The target was a DUF3870 domain-containing protein from Bacillota.

Target sequence: MKTSEIFISGYARLPQGITAEEMYTVMVVGMVVDKDTGLILDVECSLVTDLAKKFIKDLLVGKSLEHISEIEEALTLRYFGSARKALISAIKIAYEKYRQILSES

Starting nanobody (VHH) binder, numbered sequentially along the chain: EVQLLESGGGEVQPGGSLRLSCAASGFTVSDSGMSWYRQAPGKQREWVSHIRTDGSTYYAESVKGRFTISRDNAKNTLYLQMSSLRAEDTAVYYCARLPHRKKGLPSVWGQGTLVTVKP

Here is the predicted structure of the unmutated complex.
């Protein structure tokens, strides 16, 4: 891992009755981020299918946490899985961690 | 005044190569994280590649092994060498300086250069 790469994560409760909830208690999103620019370098989430995981990774990699509204808009416009709200919430929690890391540095 | 100007786009056959250039003024390219993005008609802007100040490079999976990002500090210019081009690479390509919150630097975008890969 390069010196300015950081790992951050966030979580949110999943709606009852969806497949991800049956396998997991919460939605977890992990990100590798370039601290200096907020560039998202890698993403992993606790979605059930590899197709959904790949779609989210492809959608988010290359976006910057400095423009969190663009990330939220992309998910809103392009991801229609039943866990969408939980995914967005988990990402916003990871974003708040990123902001805290910047303020402490 | 901070500006980025892309050039080198054009029409190319599948399997062909192009090198895109991004001339920077008002700042030094090696002092900032720099990226290439692209936007195909009717699609959202897609990240392509990034180079950090320390020279580390990153690529979207769709372009790994075919595209190379680099810079020339003497010319203050960012490059994207594209090879094995495919129809799905057709897009307007933009270079960008990424924002840096701690240093207070906003993002900067160029106007774009069109790459067309004939089917």
């Amino acid at each position: 891992m390069k010196t300015s790469e950081i790992f951050i994560s966030g979580y949110a409760r999943l709606p009852q009755g969806i497949t991800a909830e049956e396998m997991y208690t919460v939605m977890v999103v992990g990100m590798v981020v370039d601290k200096d620019t907020g560039l998202i370098l890698d993403v992993e989430c606790s979605l059930v299918t590899d197709l959904a995981k790949k779609f989210i990774k492809d959608l988010l990699v290359g976006k910057s946490l400095e423009h969190i509204s663009e990330i939220e808009e992309a998910l809103t416009l392009r991801y229609f899985g039943s866990a969408r709200k939980a995914l967005i919430s988990a990402i916003k929690i990871a974003y708040e961690k990123y902001r805290q890391i910047l303020s402490e540095s | 005044e901070v500006q980025l100007l892309e050039s080198g786009g054009g029409e190319v056959q599948p399997g062909g190569s192009l090198r895109l250039s991004c001339a920077a003024s008002g700042f030094t390219v090696s002092d900032s994280g720099m990226s290439w993005y692209r936007q195909a008609p009717g699609k959202q802007r897609e990240w392509v590649s990034h180079i950090r100040t320390d020279g580390s490079t990153y690529y979207a999976e769709s372009v790994k092994g075919r595209f190379t990002i680099s810079r020339d500090n003497a010319k203050n210019t960012l490059y994207l060498q594209m090879s094995s081009l495919r129809a799905e690479d057709t897009a307007v390509y933009y270079c960008a300086r990424l924002p840096h919150r701690k240093k207070g630097l906003p993002s900067v975008w160029g106007q774009g250069t069109l790459v067309t890969v004939k089917p």

All structures and binding effects described here were predicted by computation, and none was measured.

Round 1 tested P99V in the binder's CDR3, where Pro99 rested against target Glu66 and His67. The edit was predicted to be harmless but brought no gain, and it was not kept. Val99 touched only Glu66 of that pair. Elsewhere, binder Arg101 gained a salt bridge to target Glu66, and binder Arg52 switched its salt bridge from target Asp34 to Glu5. Gains and losses may have cancelled.

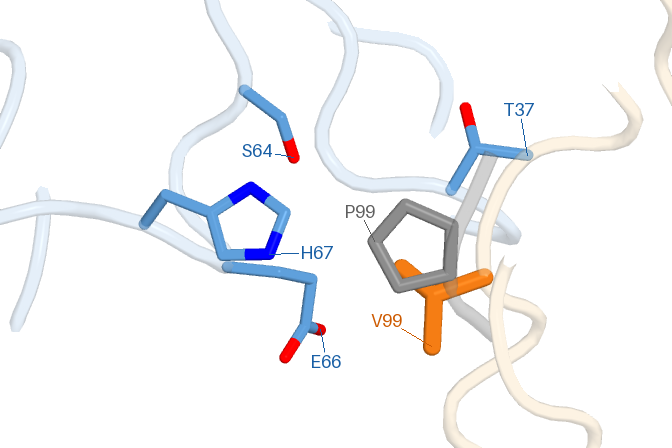
P99V is shown with the old side chain in gray, the new one in orange, and target Thr37, Ser64, Glu66 and His67 in blue. In every panel, a dashed line is a polar contact in that particular model; the discussion ignores those that don't recur across predictions.

Round 2 made the edit S56R in CDR2, at a serine that lay against target Lys2. Predicted binding was weaker, and serine stayed. The complex could not be modelled with confidence, but repulsion between the arginine and the lysine was a plausible cause.

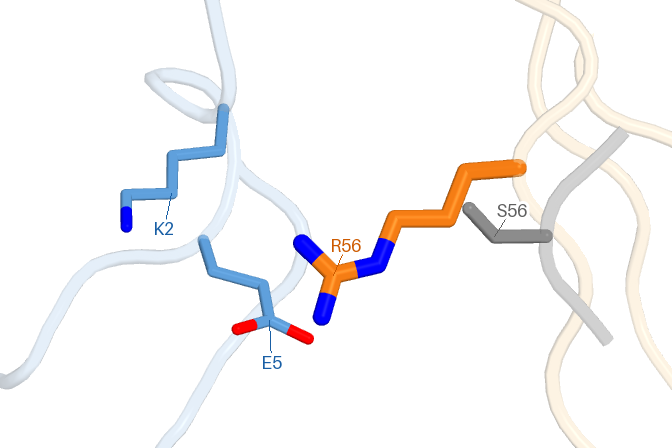
S56R is shown with target Lys2 and Glu5.

In round 3, S56Q put a neutral amide in place of the same serine beside target Lys2. The prediction was essentially unchanged, and the working design remained the starting sequence. Gln56 also touched the lysine, suggesting that extra length alone mattered little here.

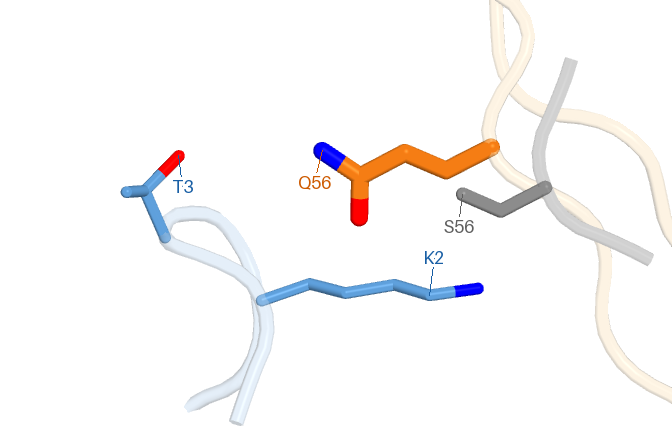
S56Q is shown with target Lys2 and Thr3.

Round 4 tested H50Q, replacing a CDR2 histidine that sat against target Leu39. The variant came out far behind in the prediction and was dropped. No reliable binding arrangement emerged, so contacts could not explain the loss. A flexible polar amide may have been a poor substitute for a flat ring over the leucine.

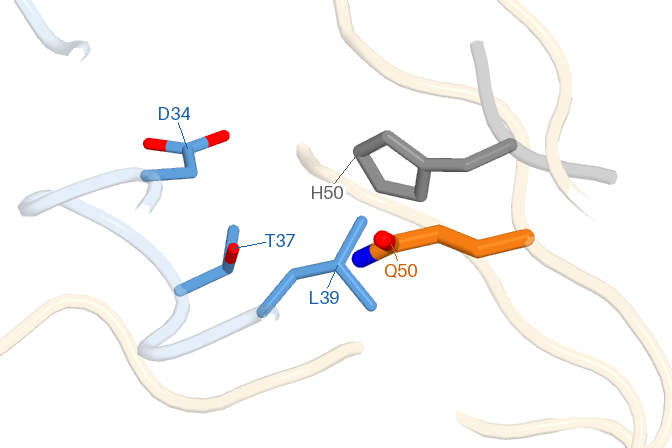
H50Q appears beside target Asp34, Thr37 and Leu39.

Round 5 introduced an acid with S56D, again replacing the serine that touched target Lys2. Predicted binding was stronger, and Asp56 entered the working design. It lay against the same lysine without a defined salt bridge. General charge attraction would fit the whole series, in which the negative residue helped, the neutral one changed little and the positive one hurt.

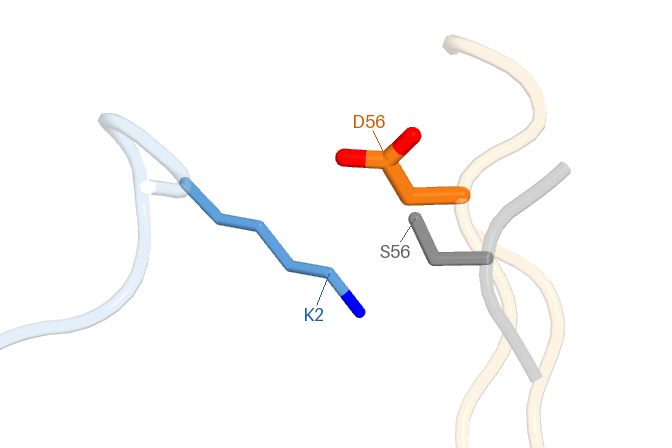
S56D is shown with target Lys2.

In round 6, H50I exchanged the ring against target Leu39 for a branched hydrophobic side chain. The edit was predicted to be harmful, and His50 was retained. Ile50 still met the leucine, but the binder shifted on the target. Binder Arg52 gained a salt bridge to target Glu5 while losing its hydrogen bond to target Ser4 and approaching the like charge of target Lys2. Binder Asp56 lost contact with that lysine, and binder Tyr58 lost its hydrogen bond to the glutamate. Hydrophobic contact alone apparently could not keep CDR2 in place.

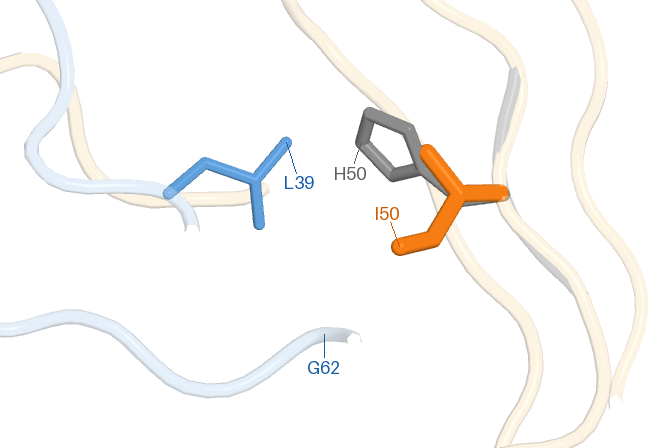
H50I is shown with target Leu39 and Gly62, with the old binder superimposed on the new pose.

Round 7 tested H100T at a CDR3 histidine that leaned on target Asp36. The variant came out level with the working design in the prediction and was not adopted. Thr100 only grazed target Asp36 and Thr37, which suggested that the histidine's packing had contributed little.

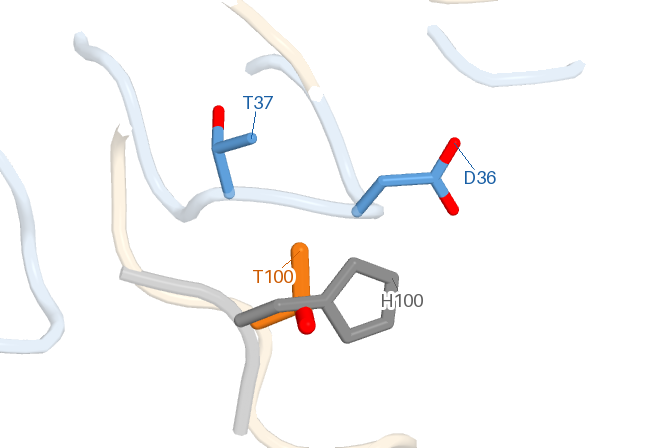
H100T appears beside target Asp36 and Thr37.

Round 8 repeated H50Q at the contact with target Leu39, this time in a binder carrying Asp56. Predicted binding was again much weaker, and the edit was rejected. The model was once more too uncertain to interpret, but the repeat supported a specific need for histidine over glutamine.

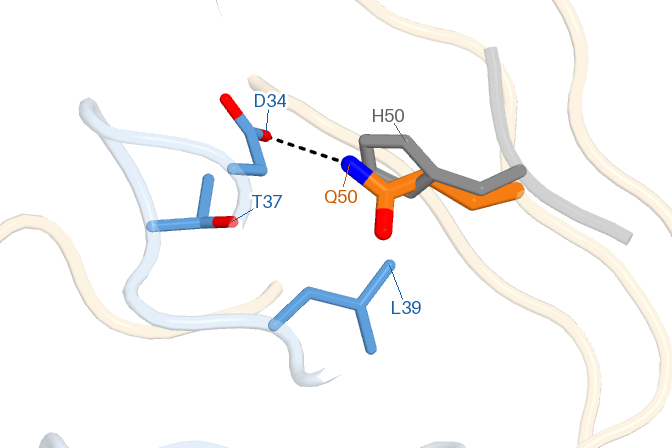
H50Q is shown with target Asp34, Thr37 and Leu39.

In round 9, S107A removed the hydroxyl from a CDR3 serine that just brushed target His67. The edit was predicted to be harmless, with no benefit, and serine was kept. Ala107 made the same marginal contact, so the hydroxyl seemed dispensable.

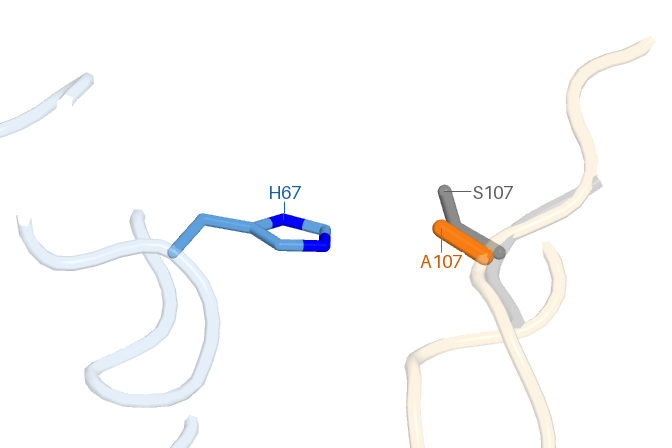
S107A is shown with target His67.

Round 10 made the edit H100N, replacing the histidine against target Asp36 with a short amide. This variant came out ahead in the prediction, and Asn100 joined Asp56 in the working design. Here the asparagine scarcely reached the target aspartate, which did not explain the gain. Other models of the binder with Asn100 showed a hydrogen bond to that residue's backbone, a possible advantage over both histidine and threonine.

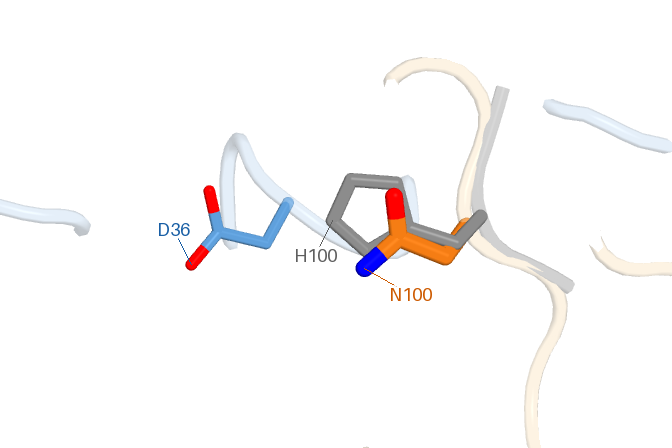
H100N appears beside target Asp36.

Round 11 tested P106E at a CDR3 proline with no consistent contact to the target. The edit was predicted to be helpful and was carried forward with Asp56 and Asn100. Glu106 had no lasting partner on the target either, so contacts gave no explanation. A change in the loop's flexibility or charge balance may have acted indirectly.

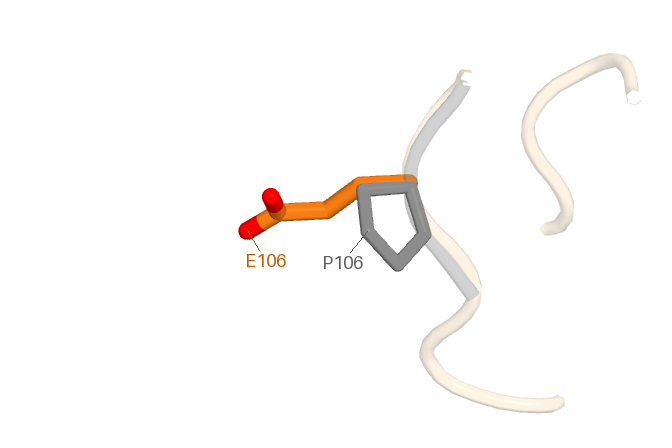
P106E is shown with no target residue close enough to be drawn.

In round 12, S35T added a methyl group to a CDR1 serine that lightly touched target Leu39. Predicted binding weakened, and the edit was discarded. Thr35 made no steady contact, and binder Trp47 lost its packing against the leucine, although binder His50 gained a hydrogen bond to target Asp34. The added branch may have disturbed the neighboring rings.

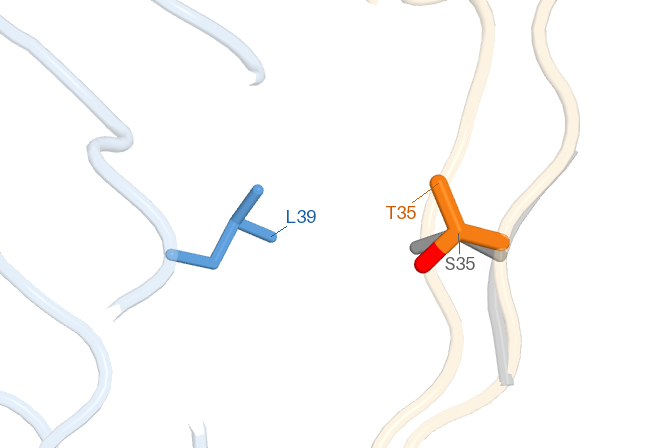
S35T is shown with target Leu39.

Round 13 tested P99H at the proline against target Glu66 and His67. The prediction put the variant far behind the working design, and proline stayed. No dependable structure was obtained. Since valine had been tolerated, the size or polarity of histidine seemed a likelier cause than the loss of proline's rigidity.

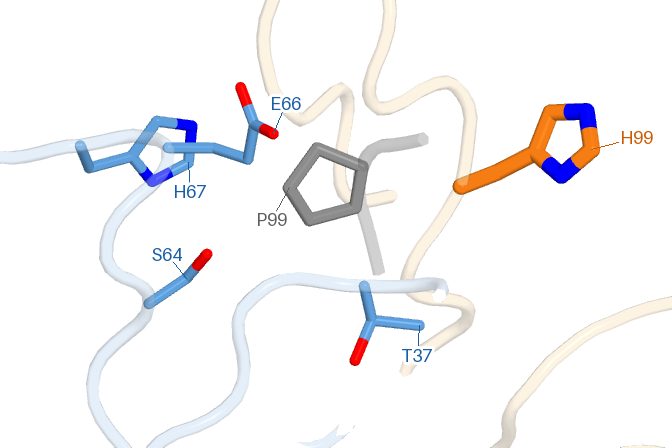
P99H appears with target Thr37, Ser64, Glu66 and His67.

In round 14, L98G removed a CDR3 side chain that covered target Thr37 and Leu39. The edit was predicted to be harmful and was not kept. Gly98 only skimmed the threonine, and binder Asn100 lost its hydrogen bond to the backbone of target Asp36. New contacts from binder His50 and Arg52 to target Asp34 evidently did not compensate. The leucine probably supplied hydrophobic packing and helped to steady the loop.

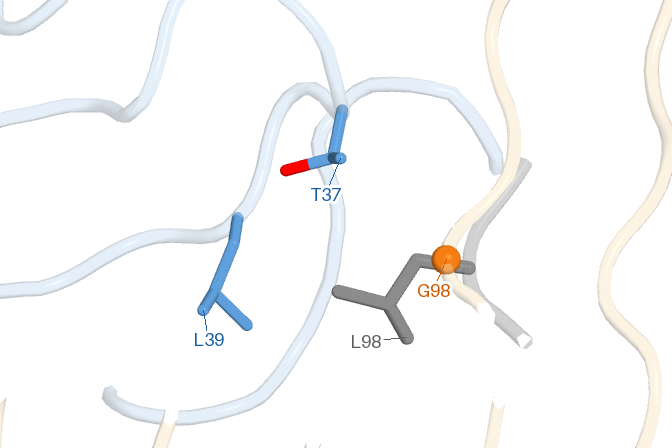
L98G is shown with target Thr37 and Leu39.

Round 15 tested N100R, replacing the asparagine that was hydrogen-bonded to the backbone of target Asp36. Predicted binding was much weaker, and Asn100 remained. Arg100 lay against the aspartate and formed a salt bridge with it in place of the backbone bond. Losing that bond may not have been the whole cause, since histidine and threonine also lacked it. A long, positive side chain next to binder Arg101 and Lys102 may have carried a further cost.

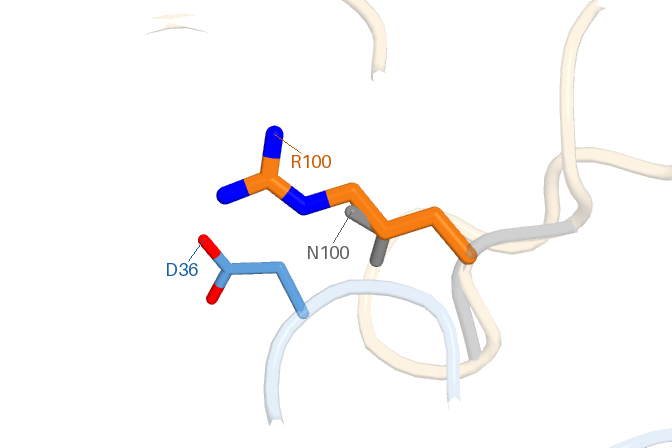
N100R appears beside target Asp36.

Round 16 made the edit R101Q. This CDR3 arginine lay against target Glu66, Arg99 and Leu102, forming a salt bridge with the glutamate while sitting near the target arginine's like charge. The variant came out behind in the prediction and was set aside. Gln101 still touched the leucine and made a hydrogen bond to the glutamate through its own backbone, but the salt bridge was gone. That attraction and the fuller packing probably outweighed any repulsion the edit relieved.

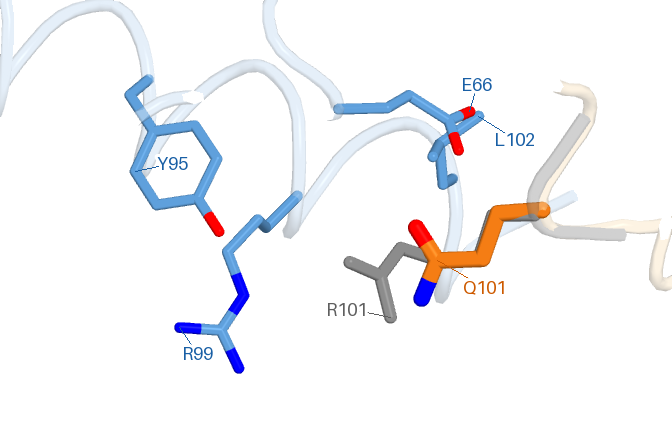
R101Q is shown with target Glu66, Tyr95, Arg99 and Leu102.

In round 17, G33Y placed an aromatic ring at a CDR1 glycine that had only slight contact with target Thr37. The edit was predicted to be very harmful, and glycine was kept. Tyr33 packed against target Asp36 and Thr37 and hydrogen-bonded to the aspartate, while binder Asn100 lost its bond to the same residue's backbone. Despite its new contacts, the ring may have crowded CDR3 away from this target loop.

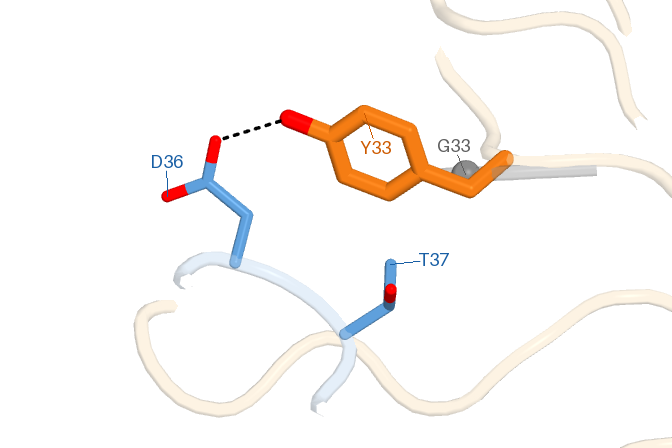
G33Y appears beside target Asp36 and Thr37.

The best design carried S56D, H100N and P106E. It came out far ahead of the starting design in the prediction, and its interface was modelled with confidence.

Final sequence: EVQLLESGGGEVQPGGSLRLSCAASGFTVSDSGMSWYRQAPGKQREWVSHIRTDGDTYYAESVKGRFTISRDNAKNTLYLQMSSLRAEDTAVYYCARLPNRKKGLESVWGQGTLVTVKP

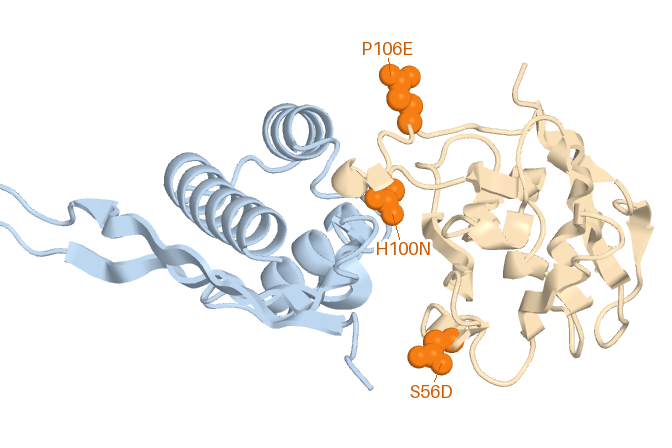
The final complex is shown with the target in pale blue, the binder in pale orange and the side chains changed by S56D, H100N and P106E as orange spheres.

The predictions favored a binder that covered target Leu39 with Trp47, His50 and Leu98. Binder position 50 preferred histidine to both glutamine and isoleucine, and position 98 did better with its hydrophobic side chain than without it. Further along CDR3, they favored a compact proline or valine at 99, an asparagine at 100 within reach of the backbone of target Asp36, and an arginine at 101 paired with target Glu66. Acidic residues were favored at binder positions 56, near target Lys2, and 106, although neither made a steady contact in the final model.

Like Trp47, several other binder residues at the interface were never edited, so their preferences remained untested. Binder Arg52 formed salt bridges with target Asp34 and Asp36, and binder Tyr58 lay against target Glu5 and Leu41. Binder Gln44 touched target Arg78, while binder Tyr37 and Lys102 made hydrogen bonds to the target backbone, the former at Gly62 and the latter at Leu102 and Ser105.

The predictions argued against added bulk in the binder, in the form of tyrosine at 33, threonine at 35 or histidine at 99, and against arginine at 56 or 100. Overall, they favored preserving the close fit along target Asp36 to Leu39 over adding contacts that disturbed it.